# Antibody variants against an Enterobacterales glyoxalase-related protein domain-containing protein

Target sequence: MSHTENNDNLLCTRIEALKLTAVQDSIKQVITGFVVEGQLDITQLKLHAHLLRKKLQAEGTTLKTTHAQELVACKHGFRNWQAAIVGLKP

Starting antibody Fv, numbered sequentially along each chain: VH: QVQLVQSGAEVKKPGASVKVSCKASGYTESIPYINWVRQAPGQGLEWMGWIDFIFGTTNYAQKVQGRVTMTADTSTSTAYMDLRSLRSDDTAVYYCARPLLSTAGGYRSVWGQGTTVTVSS VL: DIVMTQTPLSLSVTPGQPASISCKSSQSLLDNYGNTQLYWYLQKPGQPPQLLIYKASNRASGVPDRFSGSGSGTDFTLKISRVEAEDVGIYYCMQALGKPYTFGQGTKVEIK

This is the structural model for those sequences.
């Protein structure tokens, strides 16, 4: 299985675990549109999590910061937000 | 449709300050950050720094550290670059840019039209 | 700071002939995710720069296939298989592996 397919499975599993299946297509569409400039770092992930929250709020869905952080981490193959913090330290 | 529109040309004396604006249109809350790049007459491109629109986090090139302040106003989708204590070697065209941007049609860059700042006695 | 060195600094090309521009970095541009953080821009006369190649070898949207990028590590090449009049301008390589982002000196391409 490719890394992209594994990341998709991880993201979909996290969406389901967070009980966000009703907005899964919106989450996936928004989150796959985020662009990383240069090397991935935690600052960019925080920005992406914030943008995800704003987009879903505009569609009527309130998303917790911690859940948004988990989702963007999973998109990049991290098991959770803490793993992203540790893995992206300089 | 993404565009970056900058403020007009400025003529300044040594020791003065200049504040250049960069307004984003075509997408509002989806611009997470802006880079500033300058180009002296007849010379190459020099990166000056980066600011994010959400948290205001900045990263400045060492050459301008201490003289530059970058800010952003998310309500107007406008970034600002304030350069103080101007010297003649600050004469340049100043660009705001997204060097790499993902769009529906693929990857591209978006650059403002440039703001000419001339510093002379 | 990562130093980017371009050669040649000026290039005069007969229309329809190939052109090649070299860019060398003072350290490897390979990041921890297997991406090479090297970018090529064209600045046409009187215009801001525009992206040609991202991550060493990928053409940006709308860029003709006569442009290709190659290289890895510290040595990179931009090739134009058949130079056309619209290709005149200054070509820059840029690294985005680390801040400050840095550019090569530029290569001016002219038609002779």
């Amino acid at each position: 299985m490719s890394h992209t397919e594994n990341n998709d499975n991880l993201l979909c599993t996290r969406i389901e675990a967070l009980k966000l299946t009703a907005v899964q297509d919106s989450i996936k569409q928004v989150i796959t549109g985020f662009v990383v400039e240069g090397q991935l770092d935690i600052t960019q992930l925080k920005l992406h999590a914030h943008l995800l929250r704003k987009k879903l709020q505009a569609e009527g869905t309130t998303l917790k910061t911690t859940h948004a952080q988990e989702l963007v981490a999973c998109k990049h193959g991290f098991r959770n937000w803490q793993a992203a913090i540790v893995g992206l330290k300089p | 449709q993404v565009q970056l529109v900058q403020s007009g040309a400025e003529v300044k004396k040594p020791g003065a300050s200049v504040k250049v604006s960069c307004k984003a249109s075509g997408y509002t809350e989806s611009i997470p950050y802006i880079n500033w790049v300058r180009q002296a007459p007849g010379q190459g491109l020099e990166w000056m720094g980066w600011i994010d629109f959400i948290f205001g986090t900045t990263n400045y090139a060492q050459k301008v550290q201490g003289r530059v302040t970058m800010t952003a106003d998310t309500s107007t989708s406008t970034a600002y670059m304030d350069l103080r204590s101007l010297r003649s070697d600050d004469t340049a065209v100043y660009y705001c840019a997204r060097p790499l941007l993902s769009t529906a049609g693929g990857y591209r860059s978006v650059w403002g039209q440039g703001t000419t700042v001339t510093v002379s006695s | 700071d990562i130093v980017m060195t371009q050669t040649p600094l000026s290039l005069s090309v007969t229309p329809g002939q190939p052109a090649s521009i070299s860019c060398k970095s003072s350290q490897s541009l390979l990041d921890n995710y297997g991406n090479t953080q090297l970018y090529w821009y064209l600045q046409k006369p009187g215009q801001p720069p525009q992206l040609l190649i991202y991550k060493a070898s990928n053409r940006a949207s709308g860029v003709p296939d006569r442009f290709s990028g190659s290289g890895s590590g510290t040595d990179f090449t931009l090739k134009i298989s058949r130079v056309e009049a619209e290709d005149v301008g200054i070509y820059y390589c840029m690294q985005a592996l680390g801040k400050p982002y840095t550019f090569g000196q530029g290569t001016k391409v002219e038609i002779k």

All structures and outcomes here came from comparing computer predictions, and none was measured.

## Design 1: VH Y33S and VL Y101R

Together, VH Y33S and VL Y101R ranked worse than the starting antibody, which remained the baseline. VH Tyr33, in CDR-H1, had rested against target Glu37 and Leu47 and hydrogen-bonded to the Glu37 backbone. VL Tyr101, in CDR-L3, had touched the same glutamate. The variant could not be placed reliably on the target, so neither mutation could be singled out.

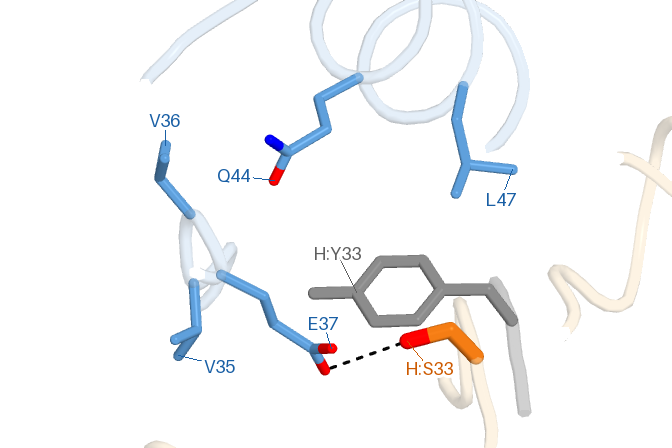
VH Y33S, with the old side chain gray, the new one orange, and target Val35, Val36, Glu37, Gln44 and Leu47 blue. These views use one predicted model apiece and draw its polar contacts as dashes; the text counts only contacts that most of the models share.

## Design 2: VL Y33W and VL A96L

Combining VL Y33W with VL A96L was predicted to boost binding, and both were carried forward. In CDR-L1, tryptophan lay against target Leu40 and Leu88, as tyrosine had. In CDR-L3, leucine only grazed target Gly38 and Gln39, like the alanine before it. A broader, less polar ring may have suited the target leucines, but the contacts did not reveal which mutation helped.

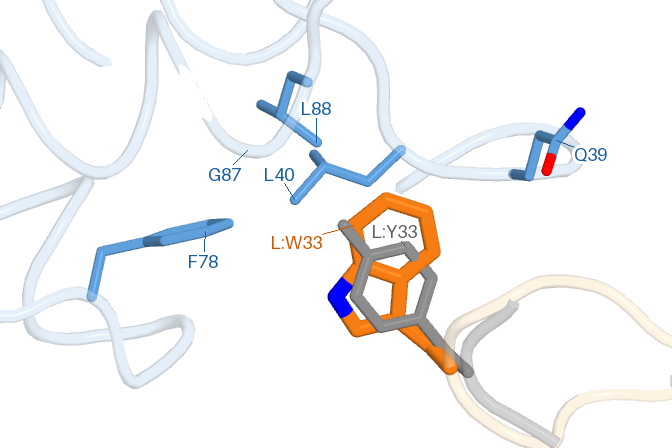
VL Y33W with target Gln39, Leu40, Phe78, Gly87 and Leu88.

## Design 3: VL Q37W

VL Q37W ranked far lower than the baseline and was dropped. This CDR-L1 glutamine had sat against target Gly38 and hydrogen-bonded to its backbone. With tryptophan, no dependable arrangement of the complex emerged. Glycine lets a partner approach the main chain closely, and a bulky ring probably could not reproduce the fit of a slim amide.

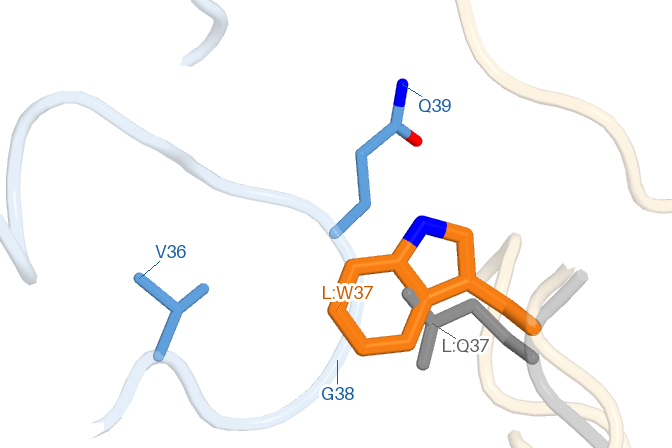
VL Q37W with target Val36, Gly38 and Gln39.

## Design 4: VL N32R

VL N32R ranked better and became the baseline. Asparagine at this CDR-L1 position had only brushed target Gln39, whereas arginine hydrogen-bonded to the backbone of target Gly87. Its length and hydrogen-bond donors plausibly let it engage a carbonyl beyond asparagine's reach. Elsewhere, VH Tyr33 gained a hydrogen bond to target Gln44, and VH Thr57 met target Thr43.

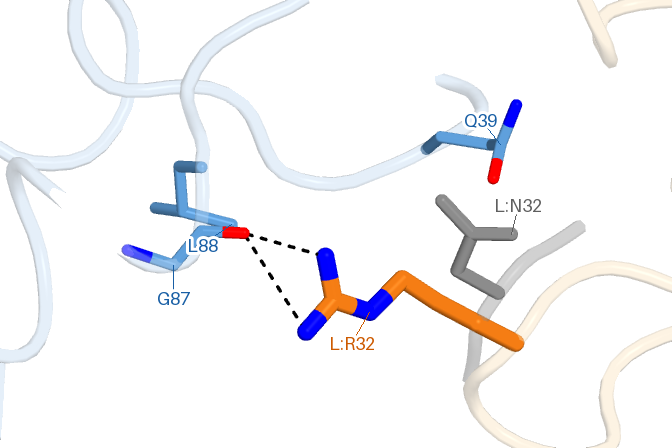
VL N32R with target Gln39, Gly87 and Leu88.

## Design 5: VL R32Y

VL R32Y was predicted to diminish binding sharply, so arginine stayed. The bond to target Gly87 gave way to one between the tyrosine's own backbone and target Gln39. VL Leu97 lost its hold on that glutamine, and VH Thr57 parted from target Thr43. Size alone seemed insufficient here, since a rigid ring lacks arginine's flexible reach.

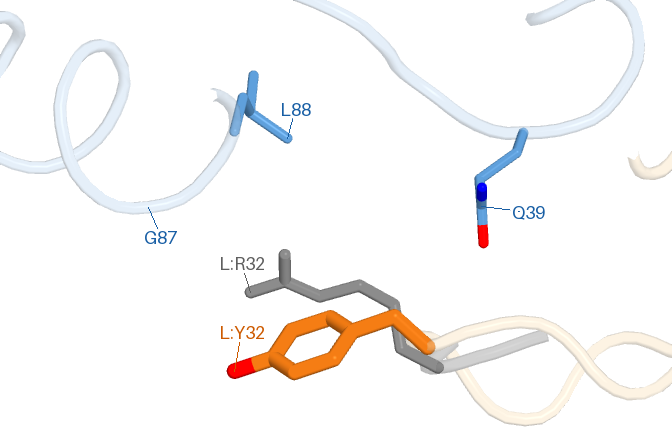
VL R32Y with target Gln39, Gly87 and Leu88.

## Design 6: VL D31P and VL Y101R

The pair VL D31P and VL Y101R ranked lower and was set aside. Proline kept the contact that the CDR-L1 aspartate had made with target Gln39. Arginine formed a salt bridge with target Glu37, which the baseline's tyrosine had scarcely reached. However, VH Trp50 lost its hydrogen bond to Glu37, and both it and VH Thr57 left target Thr43. The new charge pair may have come at the expense of existing interactions, though proline could also have contributed.

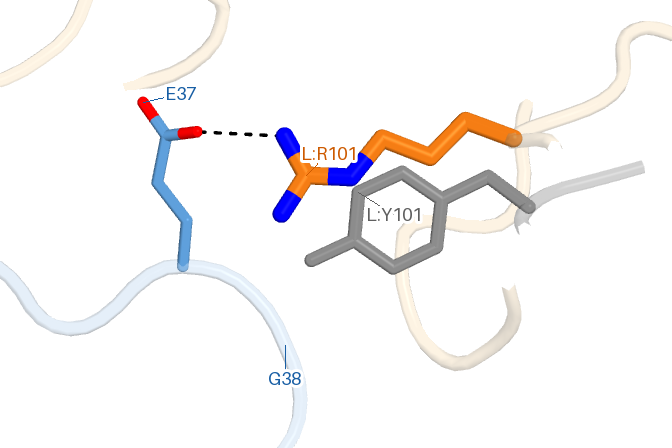
VL Y101R with target Glu37 and Gly38.

## Design 7: VH P32Q and VH F55Y

With VH P32Q and VH F55Y, the design ranked worse, and the baseline stood. The CDR-H1 proline had touched target Leu47 and Leu51, but glutamine retained only Leu51. In CDR-H2, the ring shifted from target Lys46 and Leu47 to His50, while VH Asp52 also lost Leu47. Both mutations added polarity beside a hydrophobic helix face, and poorer coverage of Leu47 may have outweighed gains elsewhere.

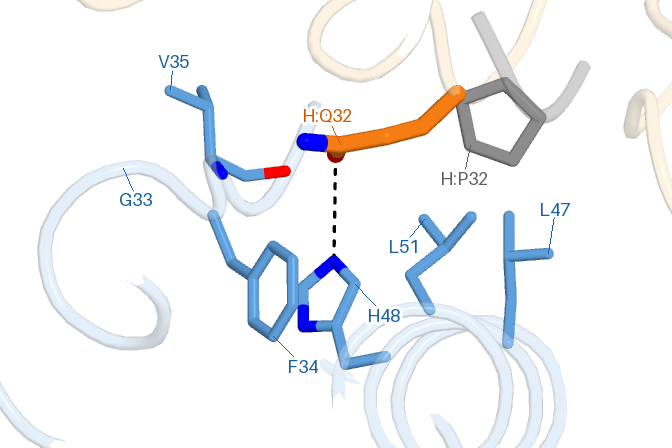
VH P32Q with target residues including Val35, Leu47, His48 and Leu51.

## Design 8: VL Q37Y

VL Q37Y ranked far worse and was discarded. Tyrosine lay against target Gly38 and Gln39 but lacked glutamine's hydrogen bond to the Gly38 backbone. VL Leu96 gained a backbone bond to Gln39, while VL Leu97 lost its own and VL Asp31 slipped away from that residue. As with tryptophan, a ring appeared to be a poor substitute for a well-placed amide.

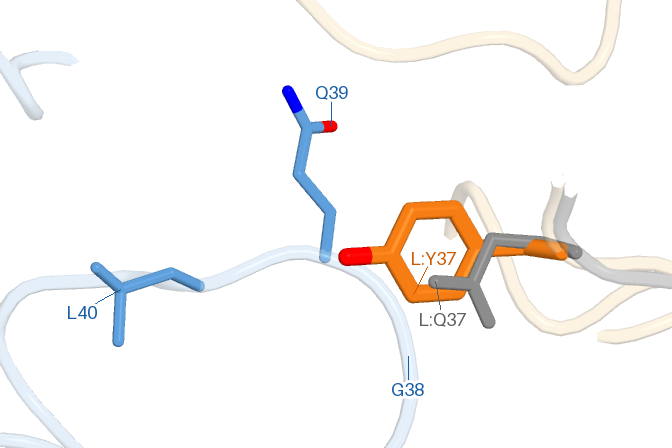
VL Q37Y with target Gly38, Gln39 and Leu40.

## Design 9: VH Y107M and VL Y101N

Introducing VH Y107M and VL Y101N was predicted to diminish binding, and neither was kept. Methionine preserved the CDR-H3 contact with target Val35. Asparagine made no consistent target contact, giving up tyrosine's light touch on Glu37, and VH Tyr33 lost its bond to target Gln44. Either of the replaced rings may have helped shape the site, but their effects were not separated.

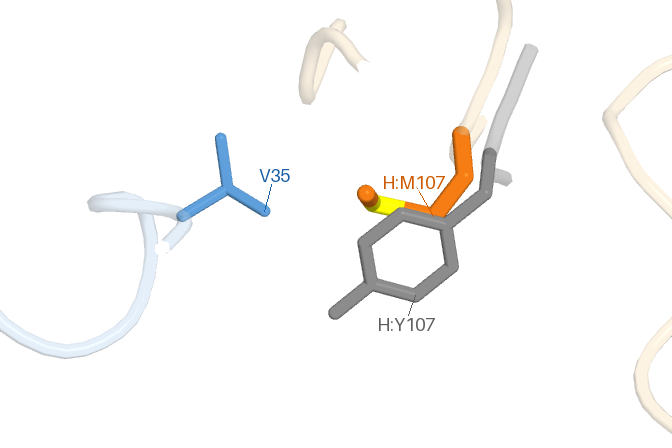
VH Y107M with target Val35.

## Design 10: VH I54V and VL L97K

VH I54V with VL L97K ranked about level with the baseline, which was retained. In CDR-H2, the smaller valine still reached target Leu47 and His50. In CDR-L3, lysine kept both the contact and the hydrogen bond with target Gln39. That bond came from the antibody's backbone, which may explain why such a different side chain was tolerated.

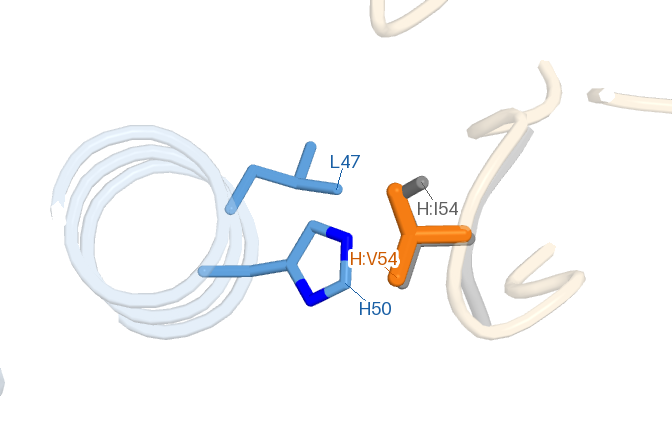
VH I54V with target Leu47 and His50.

## Design 11: VL L96K and VL Y101R

A lower rank followed VL L96K and VL Y101R, so both were dropped. The old residues had only skimmed the target, whereas each new one formed a salt bridge with target Glu37, and lysine also met Gly38. Meanwhile, VH Trp50 lost its bond to Glu37, VH Tyr33 its bond to target Gln44, and VH Pro32 its contact with target Leu51. Burying charged groups means stripping away their water, a cost these bridges may not have repaid.

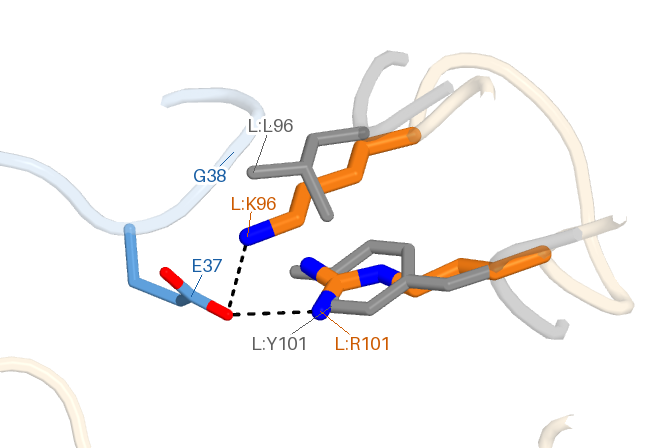
VL L96K and VL Y101R with target Glu37 and Gly38.

## Design 12: VH S102V and VL R32S

The design carrying VH S102V and VL R32S ranked far lower and was not adopted. In CDR-H3, valine touched target Val35 as serine had. The new VL serine merely grazed target Gln39, forfeiting the bond to Gly87. VH Tyr107 also left Val35, and VH Trp50 lost its bond to target Glu37. Removing arginine was the likelier cause, given Designs 4 and 5, although this pair did not isolate it.

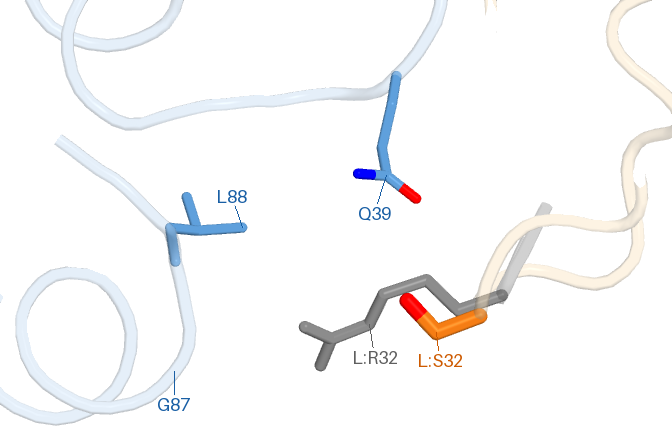
VL R32S with target Gln39, Gly87 and Leu88.

## Design 13: VH L101I

VH L101I left predicted binding essentially unchanged, and leucine stayed. Both isomers made only glancing contact with target Val35 from CDR-H3, so moving the side chain's branch point probably mattered little. Neighbouring VH Ser102 lost its contact with Val35 at no evident cost.

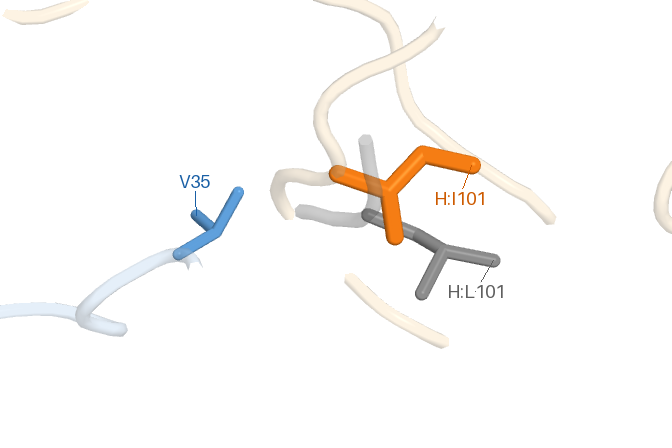
VH L101I with target Val35.

## Design 14: VL D31Q

VL D31Q was predicted to diminish binding greatly, and aspartate was retained. Glutamine kept the contact with target Gln39 and added a hydrogen bond to the Gly38 backbone. Across the site, however, VH Trp50 lost target Glu37 and Thr43, and VH Thr57 also lost Thr43. The short, charged aspartate may have helped position its loop, but the contacts did not account for so large a drop.

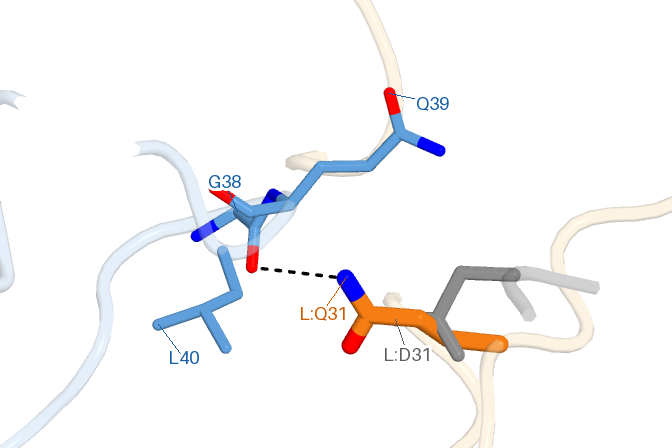
VL D31Q with target Gly38, Gln39 and Leu40.

## Design 15: VH Y33S and VL W33F

VH Y33S with VL W33F ranked higher, and both entered the baseline. Phenylalanine held target Leu40 and Leu88 as tryptophan had. Serine only brushed target Glu37, giving up tyrosine's contact with Leu47 and its hydrogen bonds to Val35 and Gln44. VH Thr57 also left target Thr43.

In exchange, VH Arg98 bonded to the backbone of target Val35, VL Arg32 bonded to that of target Lys89, and VH Ile54 reached target Leu51. Smaller side chains may have let the surfaces settle together differently. VH Y33S had also been part of the lower-ranked Design 1, a reminder that a pair's outcome cannot be assigned to one member.

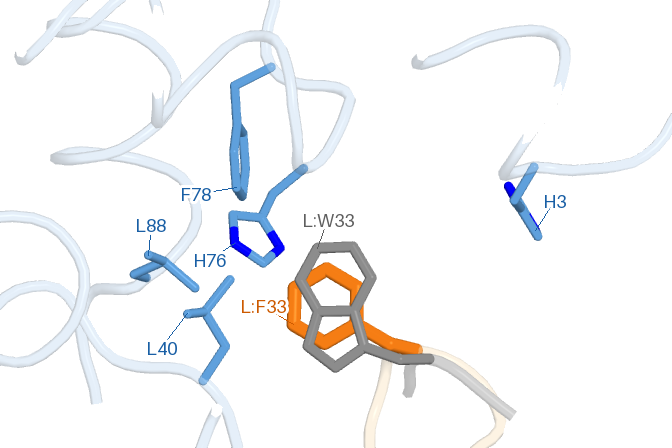
VL W33F with target His3, Leu40, His76, Phe78 and Leu88.

## Design 16: VH S102R

VH S102R made no appreciable difference to the ranking and was not carried forward. Serine had lightly touched target Gly33 and Val35, while arginine hydrogen-bonded to the backbone of target Thr32. VH Ser30 also gained a bond to target Lys54. But VH Arg98 lost its bond to Val35 and its salt bridge with target Glu37, so gains and losses may have cancelled.

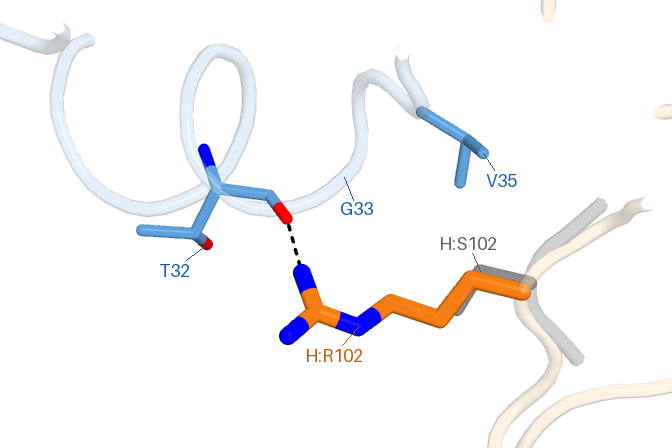
VH S102R with target Thr32, Gly33 and Val35.

## Design 17: VH P99F

VH P99F was predicted to boost binding and became the baseline. Both residues lay against target Glu37 from CDR-H3, but phenylalanine also hydrogen-bonded to it through the antibody's backbone. Proline has no backbone NH, so the benefit may have come from supplying that donor as much as from the ring. VH Arg98 settled against Glu37 too, while VH Trp50 and VL Tyr101 lost their bonds to it.

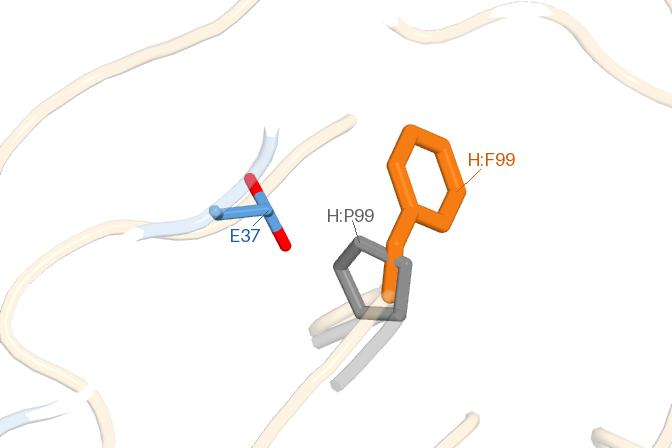
VH P99F with target Glu37.

## What this target wants from a binder

Design 17 was the best overall and ranked far better than the start. It carried VH Y33S and P99F, with VL N32R, Y33F and A96L.

Final sequence: VH: QVQLVQSGAEVKKPGASVKVSCKASGYTESIPSINWVRQAPGQGLEWMGWIDFIFGTTNYAQKVQGRVTMTADTSTSTAYMDLRSLRSDDTAVYYCARFLLSTAGGYRSVWGQGTTVTVSS VL: DIVMTQTPLSLSVTPGQPASISCKSSQSLLDRFGNTQLYWYLQKPGQPPQLLIYKASNRASGVPDRFSGSGSGTDFTLKISRVEAEDVGIYYCMQLLGKPYTFGQGTKVEIK

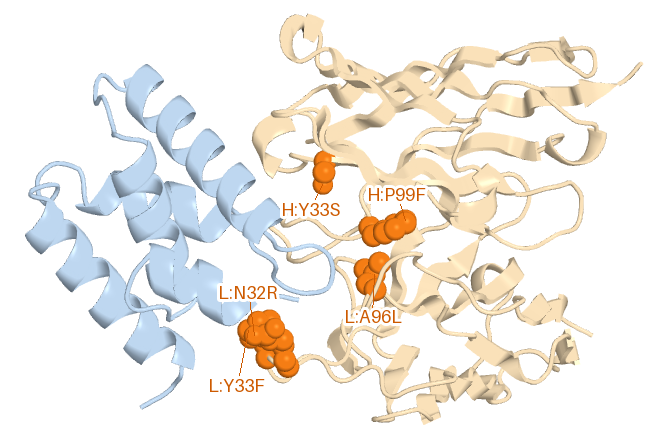
The final complex, with the target pale blue, the antibody pale orange and side chains that differ from the start as orange spheres.

The predictions favored precise polar contacts along the target loop from Val35 to Gln39. Target Glu37 was held by the amide of VH Asn35, the charge of VH Arg98 and the backbone of VH Phe99. Beside it, target Gly38 and Gln39 were best served by glutamine at VL 37 and aspartate at VL 31, supported by the backbone of VL 97. At VL 32, a long, flexible arginine reached the backbone of target Gly87 and Lys89.

Around these bonds, the predictions favored hydrophobic cover. VH Pro32, Trp50, Ile54 and Phe55 lay over the target helix at Leu47 and Leu51, VH Leu100 and Tyr107 covered target Val35, and an aromatic ring at VL 33 met target Leu40 and Leu88.

They disfavored rings at VL 37, glutamine at VL 31 and replacement of VL Arg32. Paired mutations that replaced VL Tyr101 or added polarity over the helix also ranked lower. An extra salt bridge or hydrogen bond did not ensure better predicted binding, particularly when contacts elsewhere were lost with it.